The binder covers a patch of a Micrococcus GNAT family acetyltransferase where a largely nonpolar helix face lies beside strand residues and a loop with exposed backbone.

Target sequence: MRSSHLIFHTVPWDHPVAHALRLAQHRELERITPPDSRYDAGTDPSPTDDPRYVIAQQRTTLDAIGGGGFRRIDPATAELKRLYLMPMSRGSGVSAELLTAVEDAAREAGFTRLVTEAAVFQDAGRRLYLRAGFTEAPAFEPYVGAVESVCYAKDLPTVDR

Starting minibinder, 81 residues: MIKKPVKEIFKTKEEALEYAKEIAKKPNVVVVPLKKNGFLIINLKTGKILYYSKKEGEKYVIYEVKDDEEEVYEELLKEDE

The two are predicted to dock like this:
């Protein structure tokens, strides 16, 4: 599901543009987190988890408009983390295109399963995962016991060469 | 940090961006939009800033970051706030 309007780049987790996108995401999360929430989004992945990030770039402007990353949990499973689009770029299936690009990057890296987490209050993200074929799943670390997190999983079957 | 501008002054962000893309002549660049200063143009592979714009009055001025200069990414983001 590649759009003629978007280009996706897999880069190291610490790429400066990836950092800028994650900072924007963090600031938005702070604004939208309910005042009585104890939600904790967790920490950045360890370098030993071999994390990667996918930057979404608009083809015509060359703008970085969003991204999402993954890190290794075990040889077959990656965790999808930090899926984000700038507010002005949301809609018209762009979120689904980005999610597919992250899935494709994880599949290319050799993973056959993705897991992810969302805050209970992140309705749009949770609906996106469900529409993309994720199903609610038991919590994985560090979210075991995290009452304001919901975890999801999706199998990544091998695609034809 | 004191930078000498590329001597181009533009009325719009779009004009400045088109010029910067032309002088960068690189398929592997990415643009990071800024709230008030226009944009950064960054080498996608290295993450190094190649060009940035600043809004000066009603116009945009482009600055080049040269090979022997390093621009602190966080500092540029701070200046845009």
């Amino acid at each position: 599901m590649r759009s003629s309007h978007l280009i996706f780049h897999t880069v190291p987790w610490d790429h400066p543009v990836a950092h800028a996108l994650r900072l924007a995401q963090h600031r938005e999360l702070e604004r939208i987190t309910p005042p009585d929430s104890r939600y904790d989004a967790g920490t950045d992945p360890s370098p030993t988890d071999d994390p990667r990030y996918v930057i979404a770039q608009q083809r015509t402007t060359l703008d970085a408009i969003g991204g999402g990353g993954f890190r290794r949990i075990d040889p077959a499973t990656a965790e999808l983390k930090r899926l984000y689009l700038m507010p002005m770029s949301r809609g018209s299936g762009v979120s689904a295109e980005l999610l597919t690009a992250v899935e494709d990057a994880a599949r290319e890296a050799g993973f056959t399963r993705l897991v992810t987490e969302a805050a209970v209050f992140q309705d749009a993200g949770r609906r996106l995962y469900l529409r993309a074929g994720f199903t609610e799943a038991p919590a994985f670390e560090p979210y075991v016991g995290a009452v304001e997190s919901v975890c999801y999983a999706k199998d990544l079957p091998t695609v034809d060469r | 940090m004191i930078k000498k501008p590329v001597k181009e002054i533009f009325k719009t962000k779009e004009e400045a961006l088109e010029y910067a893309k032309e002088i960068a002549k690189k398929p592997n660049v990415v643009v990071v939009p800024l709230k008030k200063n226009g944009f950064l143009i960054i080498n996608l592979k290295t993450g190094k800033i190649l060009y940035y714009s600043k809004k000066e009055g009603e116009k945009y001025v482009i600055y080049e970051v040269k090979d022997d200069e390093e621009e602190v990414y966080e500092e540029l983001l701070k200046e845009d706030e």

Every structure and outcome here is a computed prediction, with nothing measured in a laboratory.

At the start, the backbone of binder V31 hydrogen-bonds to that of target L62 and A64, while binder V32 and I42 rest against target V17. Each design mutates the parent, meaning the best binder so far.

Is G47E expected to keep, gain or lose binding? It is likely to gain a great deal, and it becomes the parent. In the binder's fourth strand, glycine only grazes target H15 and P16, whereas glutamate lies against both. Its methylene groups probably supply a surface for these rings that glycine cannot offer.

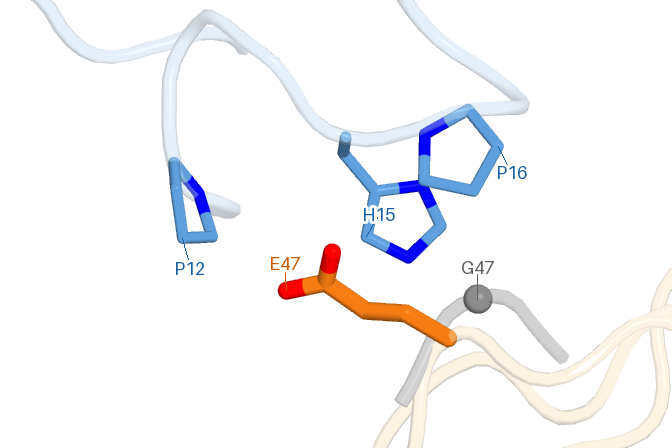
G47E near target P12, H15 and P16, with the old side chain gray, the new one orange and target residues blue. Each close-up shows one of several predicted models, with close polar atoms joined by dashes; some don't hold up in repeat predictions, and the text doesn't count them.

True or false: K21R+I23L+E79Y strengthens predicted binding. True, and all three mutations are carried forward. In the binder's first helix, R21 leans on target T61, whose backbone the lysine hydrogen-bonded, while position 23 stays out of steady contact. Binder Y79, in a loop, reaches target A20, L21 and M86, nonpolar partners that plausibly suit a ring better than the unengaged glutamate. No mutation can take the credit alone.

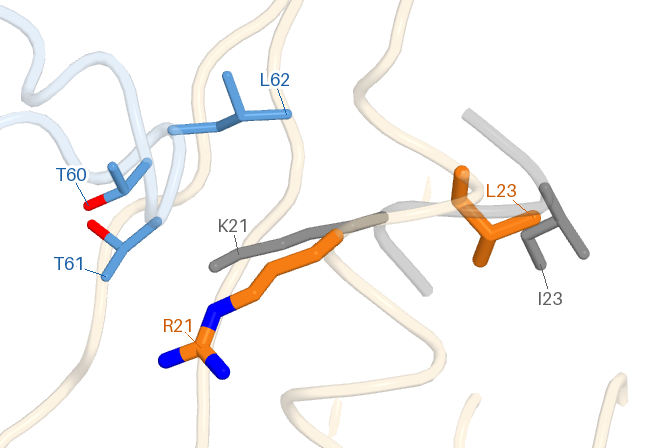
K21R+I23L near target T60, T61 and L62, with the old binder laid onto the new pose.

Suppose I introduce R21K+E47G: what happens to binding? It is predicted to decrease sharply, so the parent stays. These reversions remove the side chains lying against target T61, H15 and P16, and the binder can no longer be placed reliably. The loss fits the earlier benefit of binder E47, although lysine may contribute.

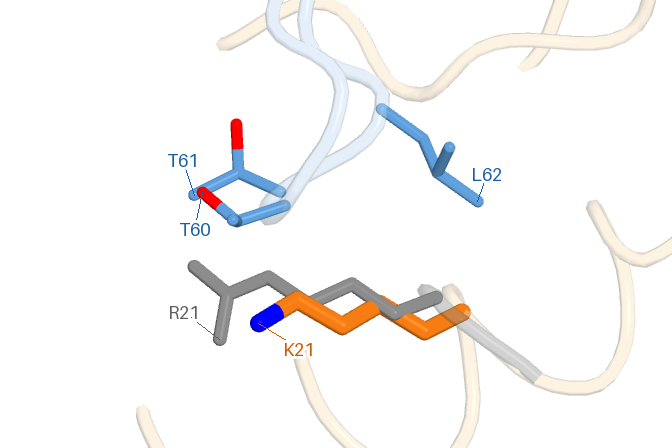
R21K laid onto the parent's pose, near target T60, T61 and L62.

Is R21Q+V30T a stronger or weaker predicted binder than the parent? Much weaker, and it is dropped. In the parent, R21 touches target T61, and V30 in the second strand meets target Q57 and A64. Threonine may put a hydroxyl where a methyl fits better, but there is no dependable pose to check.

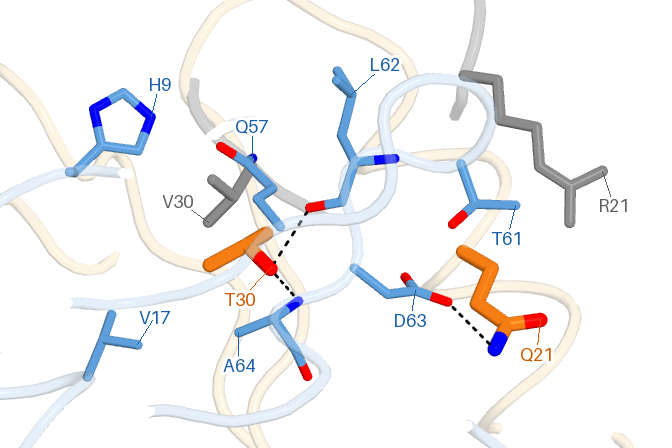
R21Q+V30T with target Q57, T61, D63 and A64.

Does L76I+L77Y+E81N retain less predicted affinity than the parent? Yes, far less, so it is set aside. In the binder's second helix, I76 loses leucine's hold on target P16 and A20. Binder Y77 keeps target L23 and adds H19 and a hydrogen bond to the P16 backbone, but gives up one to R27. Terminal N81 forfeits the salt bridge to that same arginine. The losses apparently outweigh the gains.

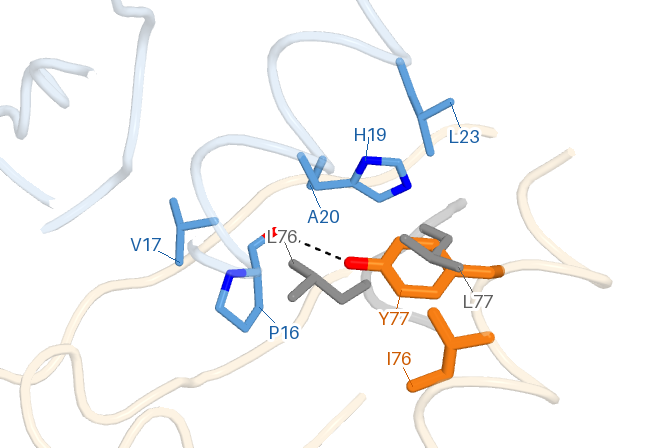
L76I+L77Y beside target P16, H19, A20 and L23.

Should we expect R21Q+L44A to keep, gain or lose binding? It is likely to lose heavily, and the parent stands. Binder L44 sits in a loop against target H9, H15, V17 and I55. Alanine is probably too short to fill that space, but the pose is uncertain and the arginine beside target T61 is also gone.

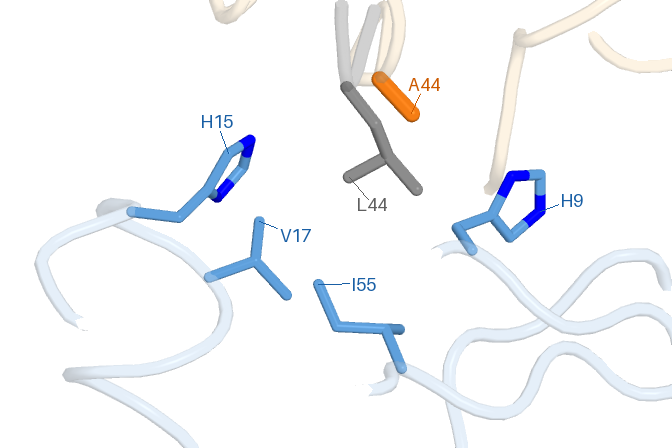
L44A laid onto the parent's pose, among target H9, H15, V17 and I55.

True or false: R21M improves modelled binding. False; it becomes far weaker, and the mutation is discarded. Replacing just the arginine beside target T61 leaves no trustworthy pose. Methionine is long but uncharged, which suggests that arginine's charged, hydrogen-bonding tip matters.

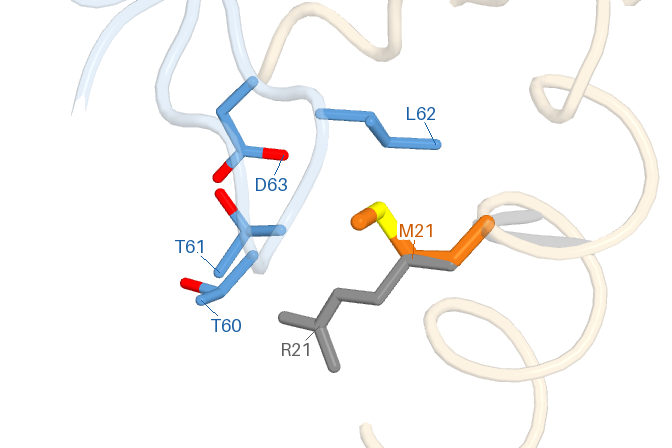
R21M laid onto the parent's pose, near target T61, L62 and D63.

If I introduce V31Y+D80T+E81V, what happens to binding? Predicted binding falls steeply, with no reliable placement, and nothing is kept. Tyrosine may disturb the backbone pairing of binder V31 with target L62 and A64. The tail mutations also remove both acids that form salt bridges with target R27, so the cause remains unresolved.

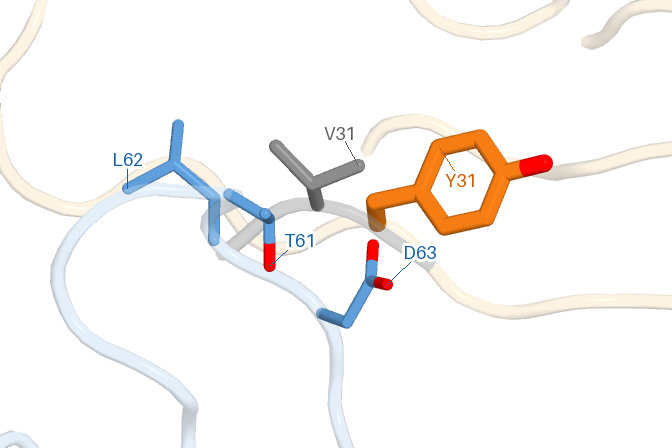
V31Y beside target T61, L62 and D63.

Is L40F+E70D predicted to bind more strongly or more weakly than the parent? More strongly, and it becomes the parent. Neither binder position, 40 in the third strand or 70 in a loop, touches the target steadily before or after. Binder L34 gains target A20, L21 and M86 while some other contacts lapse. An indirect adjustment is possible, but direct contacts do not explain the gain.

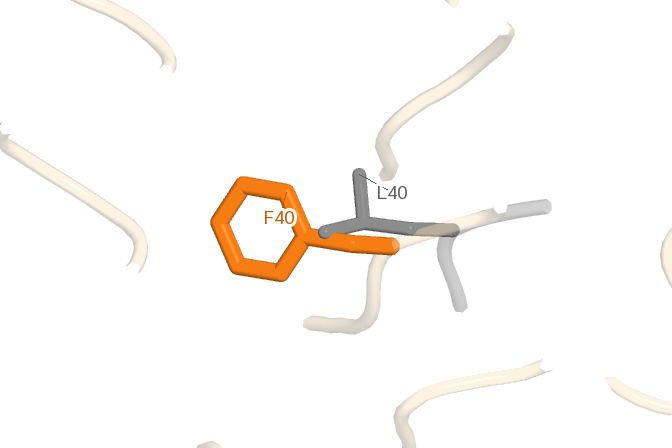
L40F, with no target residue close enough to draw.

Does P33Y+L34V+Y79E retain less computed affinity than the parent? Yes, and it is not kept. Binder Y33 loses proline's contact with target D63 and only brushes M86. The shorter V34 keeps target M86 but loses A20 and L21, and binder E79 scarcely reaches target R27, where tyrosine rested. Thinner packing is a plausible cause.

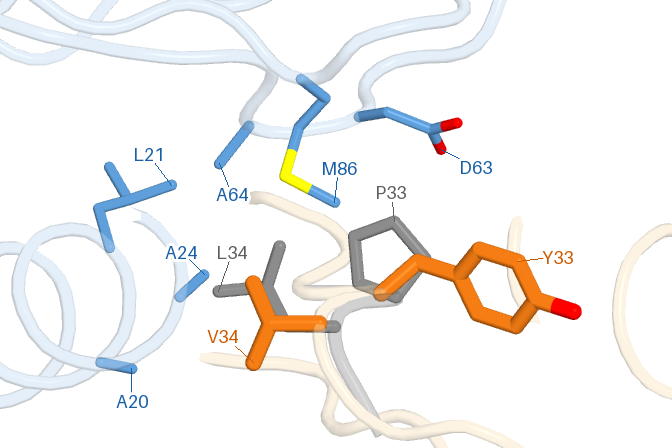
P33Y+L34V with target A20, L21, D63 and M86.

Would R21K+P33F+L44A be expected to keep, gain or lose binding? A large loss is likely, so the parent remains. In that parent, R21 hydrogen-bonds to the target T61 backbone and forms a salt bridge with D63. Binder P33 also touches target D63, and binder L44 meets target H9 and V17. Lysine keeps the charge but may miss arginine's geometry, though the uncertain pose leaves all three mutations suspect.

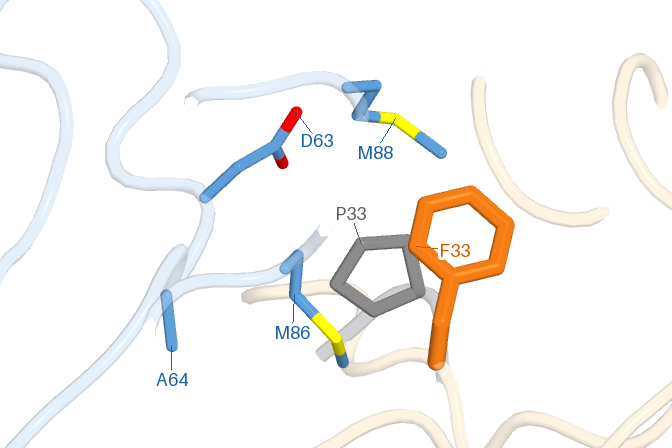
P33F near target D63, A64, M86 and M88.

True or false: R21Y+L44T+L76Q strengthens predicted binding. False; it weakens greatly, and the design, which has no settled pose, is dropped. Tyrosine cannot reproduce the salt bridge to target D63. Polar side chains also replace the leucines against target H9 and V17, and P16 and A20, probably a poor match for those mostly nonpolar surfaces.

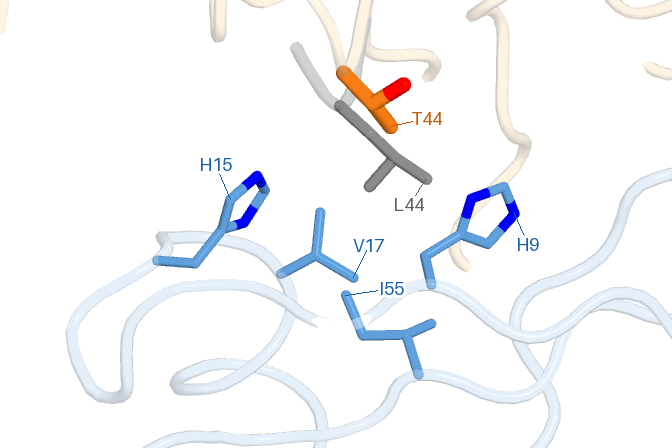
L44T laid onto the parent's pose, among target H9, H15, V17 and I55.

Say I introduce L44S+E47D+L77Y: how does binding respond? It is predicted to drop sharply, leaving the parent in place. Serine offers target H9 and V17 less surface, aspartate has less reach toward H15 and P16, and tyrosine adds bulk where leucine meets H19 and A20. Any of these could matter, as the binder cannot be positioned with confidence.

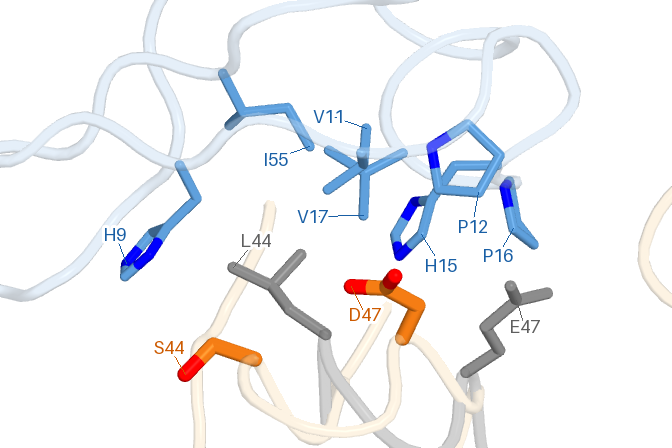
L44S+E47D near target H9, H15, P16 and V17.

Is E47G+Y73L a stronger or weaker modelled binder than the parent? Far weaker, and neither mutation is retained. Binder L73 still touches target P16, as tyrosine did, but G47 hardly reaches target H15 and P16. This again points to the glutamate's packing, although losing the aromatic ring may also cost something.

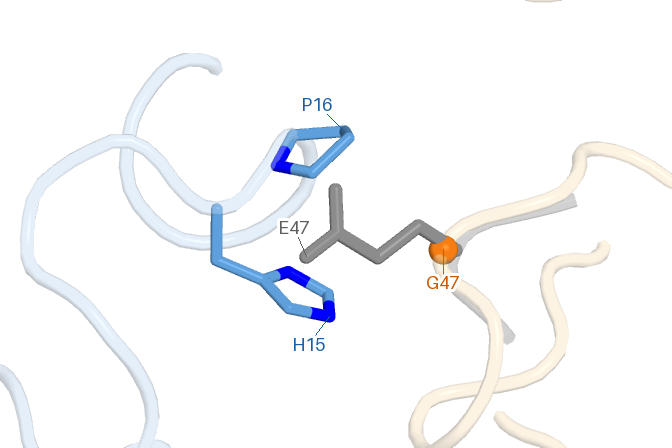
E47G beside target H15 and P16.

Does V29E retain less predicted affinity than the parent? Yes, much less, so valine stays. This second-strand position keeps its backbone hydrogen bond to target Q57. Elsewhere, binder R21 loses its hydrogen bond to target T61, and binder V30 and L34 lose target Q57 and A20, respectively. Glutamate favors strands less than valine does and may unsettle this one.

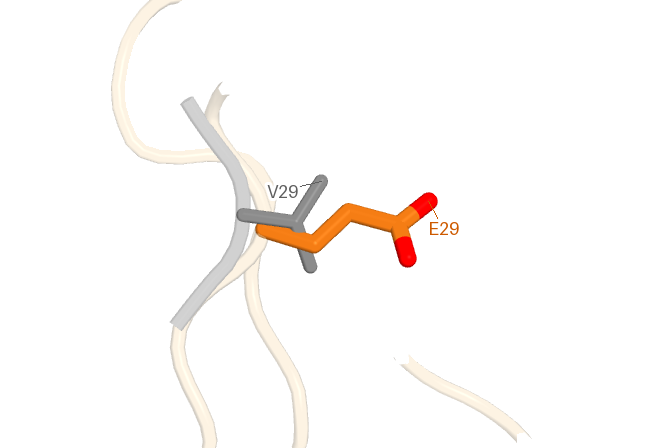
V29E, with no target residue near enough to show.

Is L34F+D80W likely to keep, gain or lose binding? It is expected to lose binding, and the parent is unchanged. Binder F34 gives up leucine's contacts with target A20, L21 and M86. Binder W80, replacing an aspartate that skimmed target R27, settles against target A20, A24 and M86 and hydrogen-bonds to the A20 backbone. Binder L76 also disengages, so the large rings may be competing for limited room.

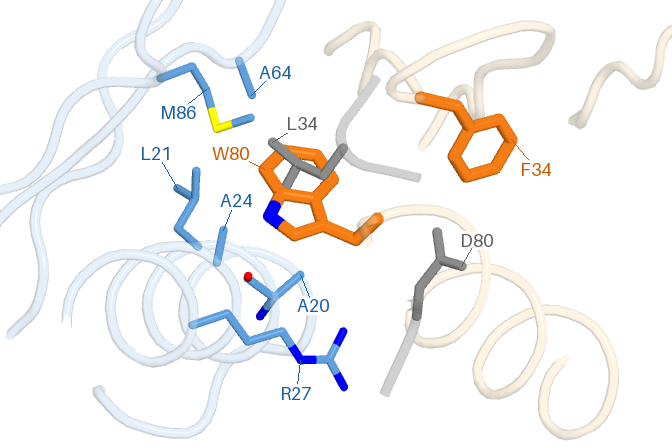
L34F+D80W with target A20, L21, A24, R27 and M86.

True or false: A20G+L34F strengthens computed binding. True, and both mutations are kept. Binder position 20, in the first helix, has no steady target contact either way. Binder F34 retains only target A20 of leucine's partners, but binder F40 now reaches that alanine too. Binder I42 gains target P16, and binder Y73 hydrogen-bonds to target H19, while a few other contacts fade. The value of F34 seems to depend on its company, and neither mutation is tested alone.

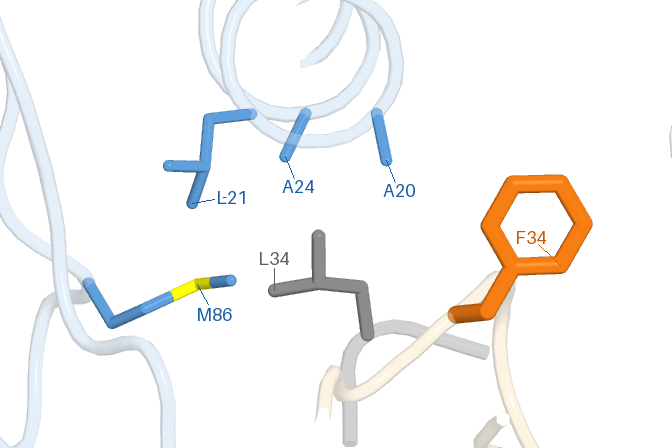
L34F near target A20, L21, A24 and M86.

The best design overall carries A20G+K21R+I23L+L34F+L40F+G47E+E70D+E79Y. Its interface is modelled with confidence, and it is predicted to bind far better than the start.

Final sequence: MIKKPVKEIFKTKEEALEYGRELAKKPNVVVVPFKKNGFFIINLKTEKILYYSKKEGEKYVIYEVKDDEDEVYEELLKYDE

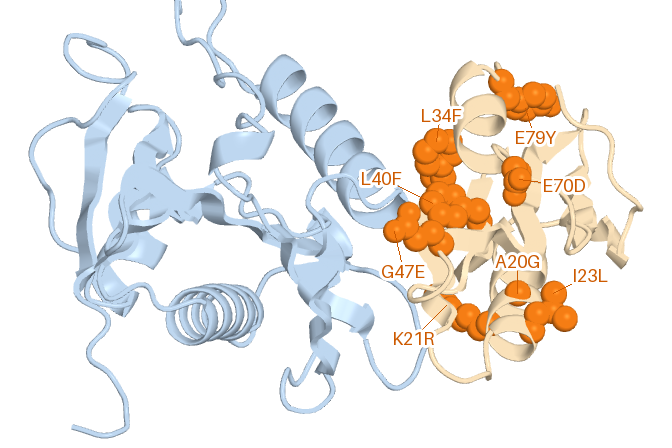
The final complex, with the target pale blue, the binder pale orange and side chains that differ from the start as orange spheres.

Against this target, the predictions favor a valine-rich binder strand at positions 29 to 32, pairing with the backbone of target L62 and A64. Single mutations support binder V29, R21 beside target T61 and D63, and E47 against target H15 and P16. Less directly, the predictions favor binder L44 against target H9 and V17, with nonpolar or aromatic side chains at binder 34, 40, 42, 73 and 77 covering the target helix from P16 to A20. They disfavor glutamate at binder 29, glycine at 47 and methionine at 21. Other replacements of R21, small or polar residues at 44, and aromatics at 31, 33 or 77 also fare poorly, though only ever tested alongside other mutations.